Student: A phenylalanine on one of the target's helices lies beside a strand carrying isoleucine, leucine and methionine. What suits this site on an ACT domain-containing protein from unclassified Chloroflexota?

Target: MATDLTIRLVNRPGTLAEASDTLGRAGANIEGACGYVCETGQGVFHVLVSDPERARRALIDAGFEIQAERPVVVVPVANTPGAGAKLFRRVADAGLNIDLMYQSADGGLVLGGDDVHAIGDALA

Starting minibinder: DKVFSEYFTDEDGNIYLVDIYHDEDEDIYIAVFENIDTGDEFSLEFDTLEDAFEYLAEHYSFSFIS

In silico complex, binder last:
């Protein structure tokens, strides 16, 4: 079980770089990330962290808004087309919902949903 | 509203920026694929975000764009 921090970004130049620099300066190890900016100017940055308390403190001290702190699973998967399809089919067959997906720095598949423990069990 | 954005590589090595939007009026998800080399775009519609993720996992891999 790993931790995702979901950070609200203001659409201005350098905001993503500021968040990343803040985490790096605090020694919070970033194990994966994904982010985007909506057309309305609001953005979201997902970051996978090994030390969520340190990361959360650093971000708050720097003035960032943390929208969520949620558990996720990281599943080893070959980085080839089709390799992840079986995982999603197993989750779907178990009746579980996935609402978050990105890649960890070591190439794993990061998944979040309503019942992360059940997702982890289904993929075990 | 946009709910996902990431780079993916297909079986032929083509790299796409994939943006997924939630259309709240129709309650569907629209995945927009833009080839980063050619600028060609196409889109696909899905009933759920999980269906969109499954499609990506079936036909694409994450791109390492450093």
């Amino acid at each position: 079980m790993a931790t995702d921090l979901t950070i609200r970004l203001v659409n201005r130049p350098g905001t993503l770089a500021e968040a990343s620099d803040t985490l790096g300066r605090a020694g919070a190890n970033i194990e994966g990330a994904c982010g985007y900016v909506c057309e309305t100017g609001q953005g979201v940055f997902h970051v996978l962290v090994s030390d969520p308390e340190r990361a959360r403190r650093a971000l708050i001290d720097a003035g960032f808004e943390i929208q969520a702190e949620r558990p996720v699973v990281v599943v080893p998967v070959a980085n080839t087309p089709g390799a992840g399809a079986k995982l999603f089919r197993r989750v779907a067959d178990a009746g579980l919902n996935i609402d978050l997906m990105y890649q960890s720095a070591d190439g794993g598949l990061v998944l979040g949903g309503d019942d992360v423990h059940a997702i982890g069990d289904a993929l075990a | 509203d946009k709910v996902f954005s990431e780079y993916f590589t297909d079986e032929d090595g083509n790299i796409y920026l994939v943006d997924i939007y939630h259309d709240e009026d129709e309650d569907i998800y629209i995945a927009v694929f833009e080839n980063i080399d050619t600028g060609d775009e196409f889109s696909l519609e899905f009933d759920t975000l999980e269906d969109a993720f499954e499609y990506l996992a079936e036909h694409y891999s994450f791109s390492f764009i450093s």

Tutor: We can compare variants, each against the parent sequence, meaning the best design so far. Mutations are always in the binder, and the residues they touch are the target's. All structures and outcomes here are computed predictions, untested by experiment.

Student: The first trial is Phe53→Val. From the binder's helix, Phe53 rests against the target's Phe88, Ile98, Asp99, Leu100 and Met101. What happens?

Tutor: It ranks far worse, with no reliable binding pose. Valine is hydrophobic too, but probably too short to span that patch.

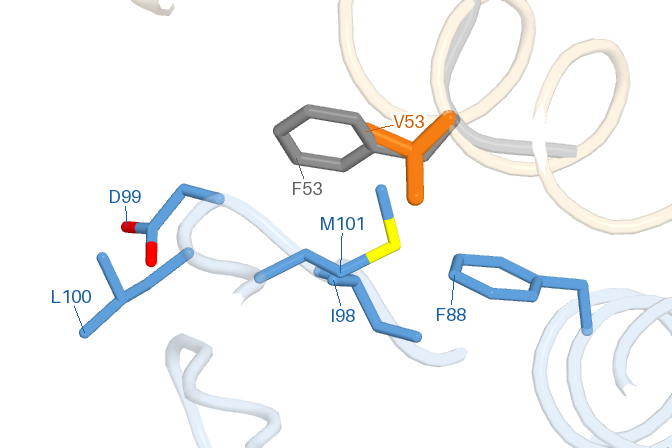
Phe53→Val laid onto the parent's pose, with the old side chain gray, the new one orange, and target residues including Phe88, Ile98 and Met101 blue. These views use one predicted model apiece and draw its polar contacts as dashes; the text follows the consensus of the predictions, so the two can differ.

Student: What about Asp10→Leu with Glu50→Val? Asp10, on the first strand, grazes Pro81, while helical Glu50 lies against Asn97 and Ile98.

Tutor: The pair is predicted to impair binding. The binder's placement becomes uncertain, and neither mutation can be singled out.

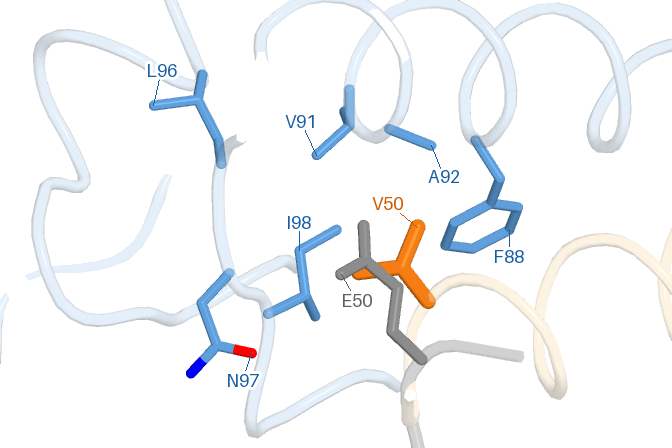
Glu50→Val near the target's Asn97 and Ile98.

Student: And Ala57→Lys? This helical alanine touches Gly84 and Phe88 and shares a backbone hydrogen bond with Gly82.

Tutor: Predicted binding is much weaker, and no convincing complex forms. A charge is probably costly to bury beside Phe88.

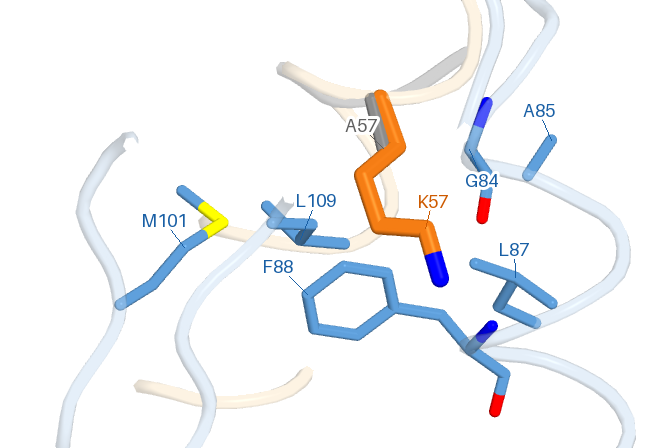
Ala57→Lys laid onto the parent's pose, with the target's Gly84, Phe88 and Met101.

Student: Next is Lys2→Pro with Phe62→Leu. Lys2 touches Tyr36 and hydrogen-bonds to Val37's backbone. Phe62, in a loop, contacts Met101, Tyr102, Gln103 and Leu109, and its backbone bonds to Asn79.

Tutor: This ranks far worse, without a dependable pose. Proline may distort the binder's first strand, and leucine may fill the ring's space poorly. Either could be responsible.

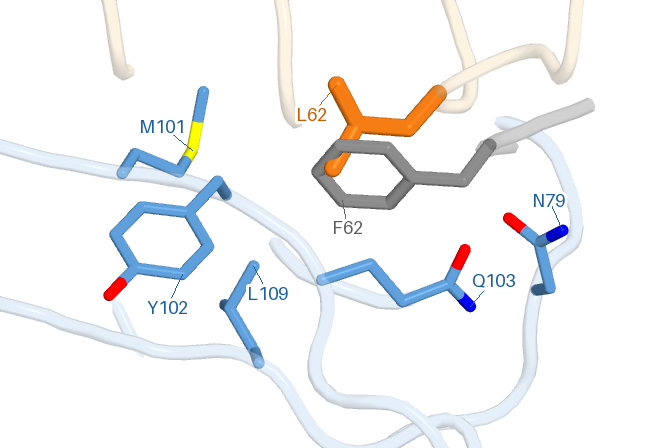
Phe62→Leu among the target's Met101, Tyr102, Gln103 and Leu109.

Student: How does Glu50→Ser fare, at the position against Asn97 and Ile98?

Tutor: It is predicted to improve binding and becomes the parent sequence. Serine keeps both contacts and hydrogen-bonds to Ile98's backbone through its hydroxyl and its own backbone. A small polar residue probably lets the helix approach the target's strand. Elsewhere, binder Ser5 loses its packing against Tyr36, binder Ala57 loses its Gly82 bond, and binder Asp1 nears the target's like-charged Glu39.

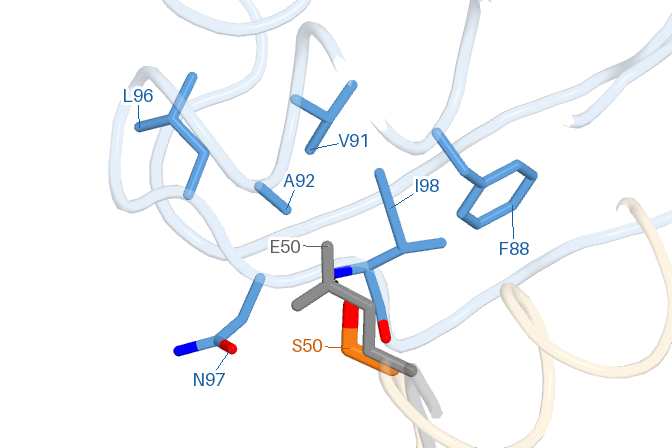
Glu50→Ser beside the target's Leu96, Asn97 and Ile98.

Student: What of Phe53→Trp with Ala57→Trp? Both old residues touch Phe88, with Phe53 also covering Ile98 through Met101, and Ala57 meeting Gly84.

Tutor: The variant ranks worse. Trp53 hydrogen-bonds to Ile98's backbone and Trp57 reaches Val77 and Leu109, but position 53 gives up Asp99 and Leu100. Binder Ser50 also loses its packing and its backbone-to-backbone bond. Despite some gains elsewhere, two bulky rings may shift that end of the helix.

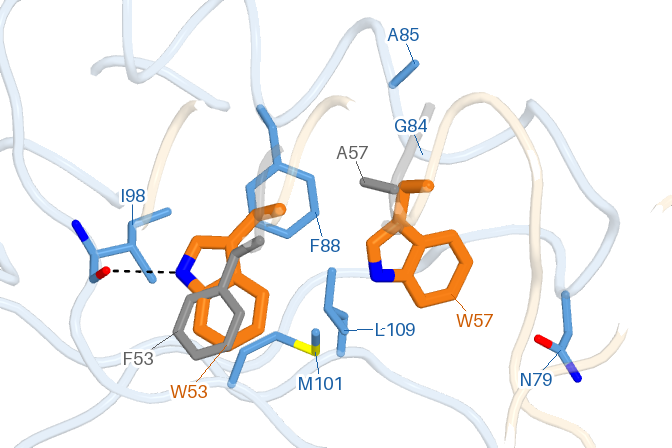
Phe53→Trp and Ala57→Trp with the target's Phe88, Ile98, Met101 and Leu109.

Student: Suppose Phe53→Lys comes with Tyr60→Phe. Phe53 covers the Phe88 patch, while Tyr60, in a loop, only brushes Thr80, Pro81 and Gly82.

Tutor: Binding is predicted to be far weaker, with no trustworthy pose. I suspect the charge on a hydrophobic patch, though this trial doesn't isolate it.

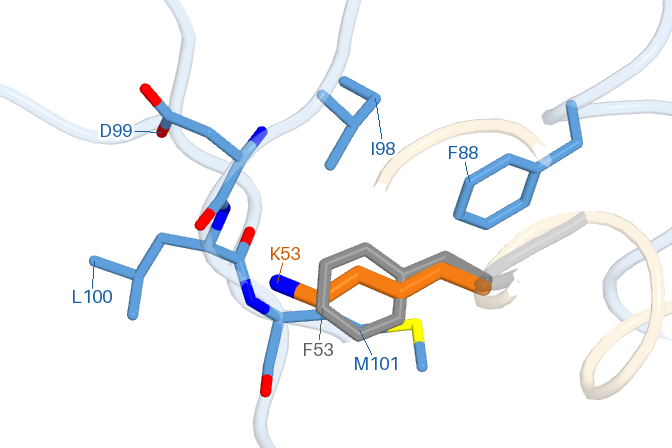
Phe53→Lys laid onto the parent's pose, with the target's Phe88, Ile98 and Met101.

Student: And Phe62→Ser with Phe64→His? Both loop rings touch Gln103, and Phe62 also meets Met101, Tyr102 and Leu109.

Tutor: That ranks far worse, and the binder cannot be placed reliably. Serine probably leaves the space beside Met101 and Leu109 empty. The histidine's share is unclear.

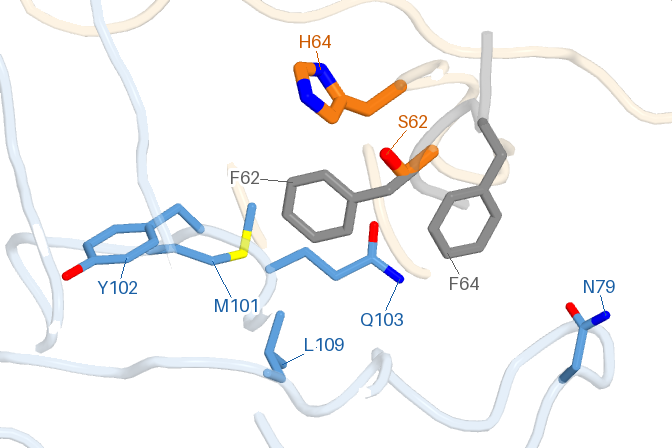
Phe62→Ser and Phe64→His near the target's Met101, Gln103 and Leu109.

Student: How about Ser5→Glu with Phe64→Asn? Ser5, on the first strand, now skims Gly35 and Tyr36, and Phe64 leans on Gln103.

Tutor: This ranks better, and both mutations join the parent sequence. Glu5 still only skims the same residues, Asn64 lightly touches Asn79 and Gln103, and binder Phe8 gains a contact with Met101. The ring at 64 seems dispensable, but the contacts don't clearly explain the gain.

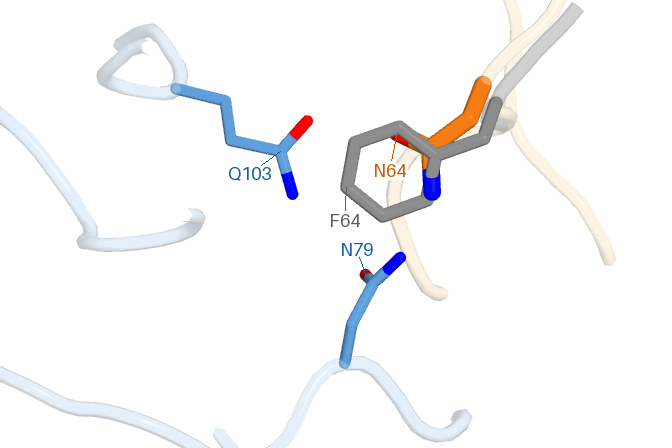
Phe64→Asn beside the target's Asn79 and Gln103.

Student: Then Ser61→Val with Phe62→Ser? Ser61 lies along the target's loop at Asn79, Thr80 and Pro81, and Phe62 sits by Met101 and Leu109.

Tutor: They are predicted to impair binding severely, leaving the pose unresolved. Phe62→Ser is shared with an earlier large drop, which suggests the missing ring matters.

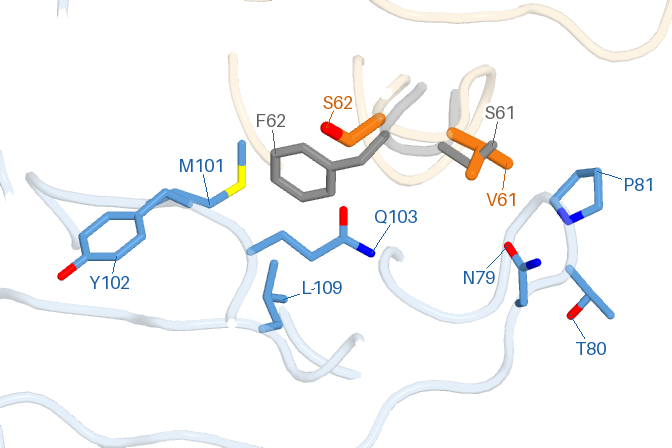
Ser61→Val and Phe62→Ser with the target's Asn79, Pro81, Met101 and Leu109.

Student: What does Phe53→Met do, where the ring touches Phe88 and Ile98 through Met101?

Tutor: It ranks far worse. Methionine reaches the same target residues, and only binder Phe8's contact with Met101 disappears, so the contacts hardly explain the size of the drop. A flat, rigid ring plausibly fits more snugly than a flexible chain.

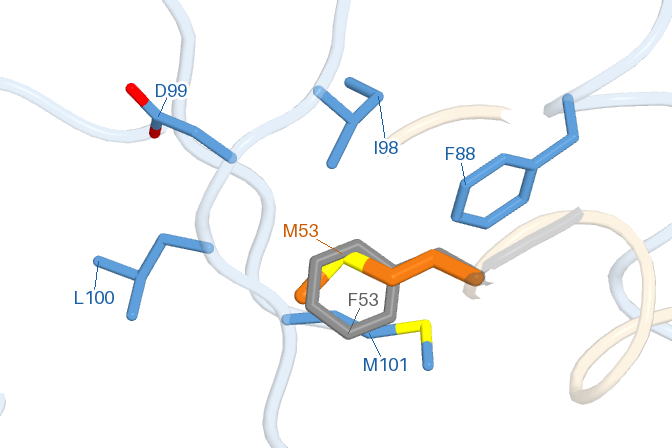
Phe53→Met with the target's Phe88 and Ile98 through Met101.

Student: Take Val3→Met with Phe53→Asn. Val3's backbone hydrogen-bonds to Tyr36, and Phe53 occupies that same patch.

Tutor: Predicted binding weakens greatly, with no settled pose. Small, polar asparagine is the likelier cause, given the other replacements at 53, though Met3 may contribute.

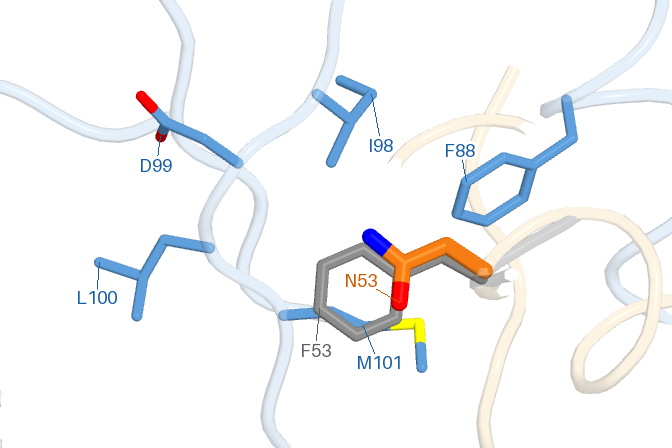
Phe53→Asn laid onto the parent's pose, with the target's Phe88, Ile98 and Met101.

Student: And Lys2→Leu with Phe62→Val? Lys2 engages Tyr36 and Val37, while Phe62 contacts Met101 through Gln103 and Leu109.

Tutor: The variant ranks far worse, and its placement is doubtful. A smaller hydrophobic residue may be unable to replace the ring, but the loss of lysine's hydrogen bond could also count.

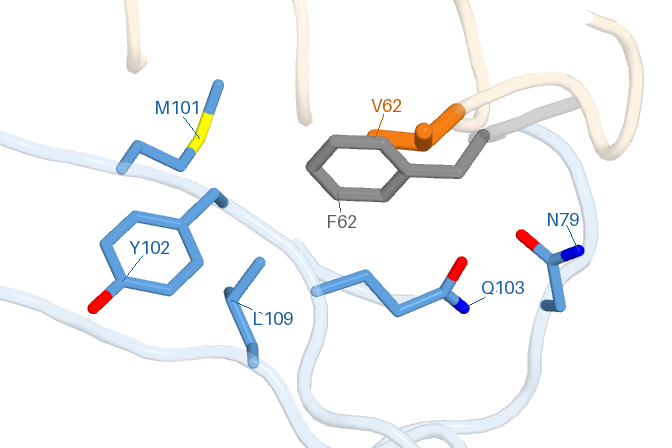
Phe62→Val among the target's Met101, Tyr102, Gln103 and Leu109.

Student: What about Ala57→Gln with Phe62→Ser? Ala57 meets Gly84 and Phe88, and Phe62 has its place by Met101 and Leu109.

Tutor: This is predicted to bind far more weakly, with no clear pose. Every variant carrying Ser62 has dropped sharply, so we learn little about glutamine itself.

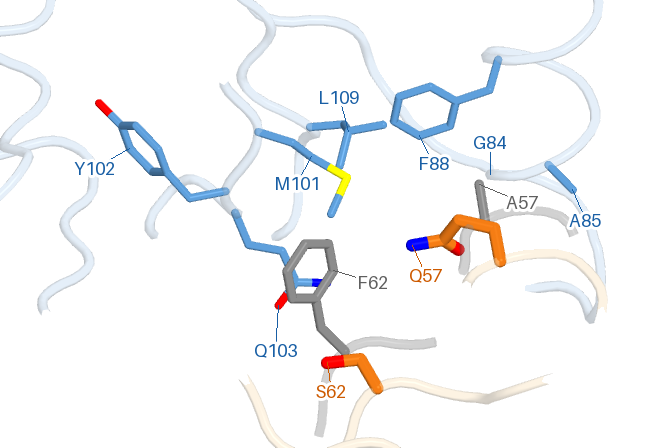
Ala57→Gln and Phe62→Ser with the target's Gly84, Phe88, Met101 and Leu109.

Student: Consider Phe4→Glu with Ser50→Gln. Phe4, on the first strand, touches Met101, while Ser50 contacts Asn97 and bonds to Ile98.

Tutor: It ranks far worse. Glu4 makes only glancing contact with Tyr36 and Met101. Gln50 hydrogen-bonds to the backbones of Leu96 and Ile98, but the backbone-to-backbone bond is gone. Less hydrophobic cover on Met101, a longer residue at 50, or both may explain it.

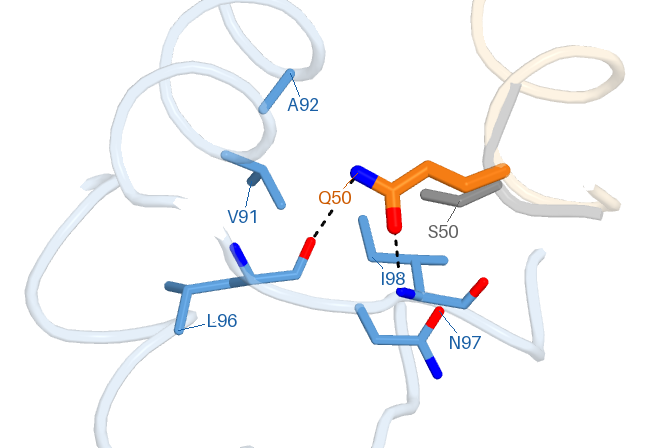
Ser50→Gln beside the target's Leu96, Asn97 and Ile98.

Student: How does Ala57→Glu do, at the spot against Gly84 and Phe88?

Tutor: It is predicted to impair binding greatly, and no credible pose emerges. Together with lysine's result, this suggests the site rejects a charge of either sign.

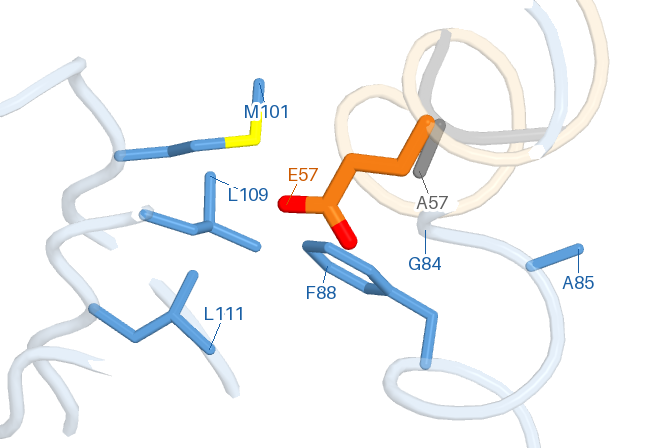
Ala57→Glu laid onto the parent's pose, with the target's Phe88, Met101 and Leu109.

Student: And Ala57→Met with Tyr60→Phe? Ala57 touches Gly84 and Phe88, and Tyr60 brushes Thr80 through Gly82.

Tutor: The pair is predicted to bind more tightly, and both are kept. Met57 adds Ala85 and Met101 to alanine's contacts and restores the Gly82 backbone bond, while Phe60 stays peripheral. Binder Glu54 gains packing against Ala85, and binder Phe62 against Asn79. Binder Phe8 leaves Met101, and binder Ser50 loses Asn97 and its backbone-to-backbone bond. Flexible, uncharged methionine probably fills spare hydrophobic space, although neither mutation is tested alone.

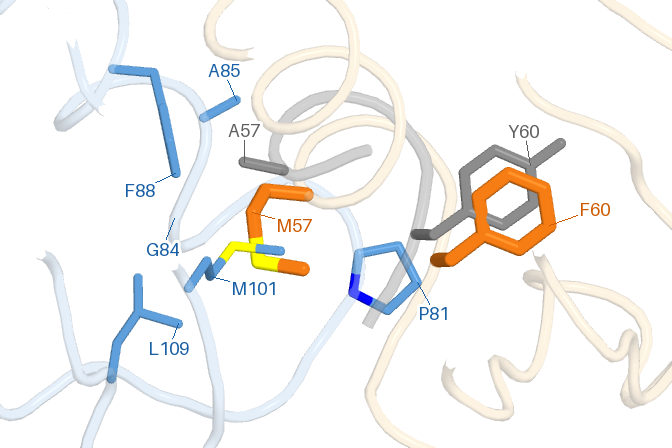
Ala57→Met and Tyr60→Phe with the target's Pro81, Ala85, Phe88 and Met101.

Student: Which design is best overall?

Tutor: That one, carrying Ser5→Glu, Glu50→Ser, Ala57→Met, Tyr60→Phe and Phe64→Asn. It ranks far better than the start, and its interface is predicted with confidence.

Final sequence: DKVFEEYFTDEDGNIYLVDIYHDEDEDIYIAVFENIDTGDEFSLEFDTLSDAFEYLMEHFSFSNIS

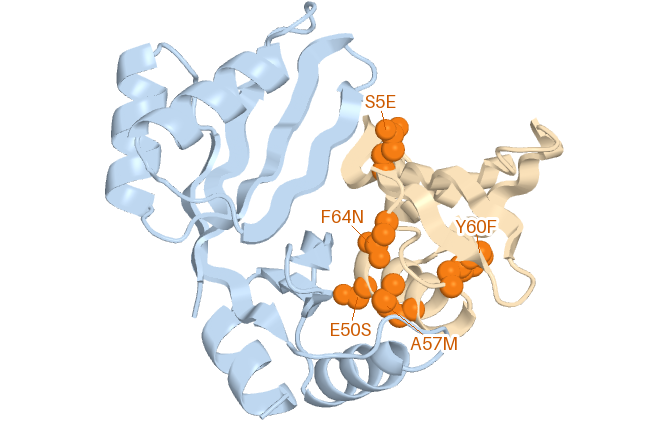
The whole final complex, with the target pale blue, the binder pale orange, and side chains that differ from the start as orange spheres.

Student: So what does this target want from a binder?

Tutor: The predictions favor two phenylalanines around the target's Met101: binder Phe53 toward Phe88 and Ile98, and binder Phe62 toward Tyr102 and Leu109. The case for Phe53 is firmer, because Phe62 only changes alongside other residues. Between them, position 57 appears to suit a nonpolar side chain, with methionine in the best design. Position 50 favors a small polar residue, serine, that bonds to Ile98's backbone.

Around that core, binder Phe4 covers Met101, binder Lys2 and Glu5 rest on Tyr36, and binder Glu54 forms a salt bridge with Arg89. Position 64 can be polar. The predictions argue against nonaromatic replacements at 53 or 62, a charge at 57, and tryptophans at both 53 and 57.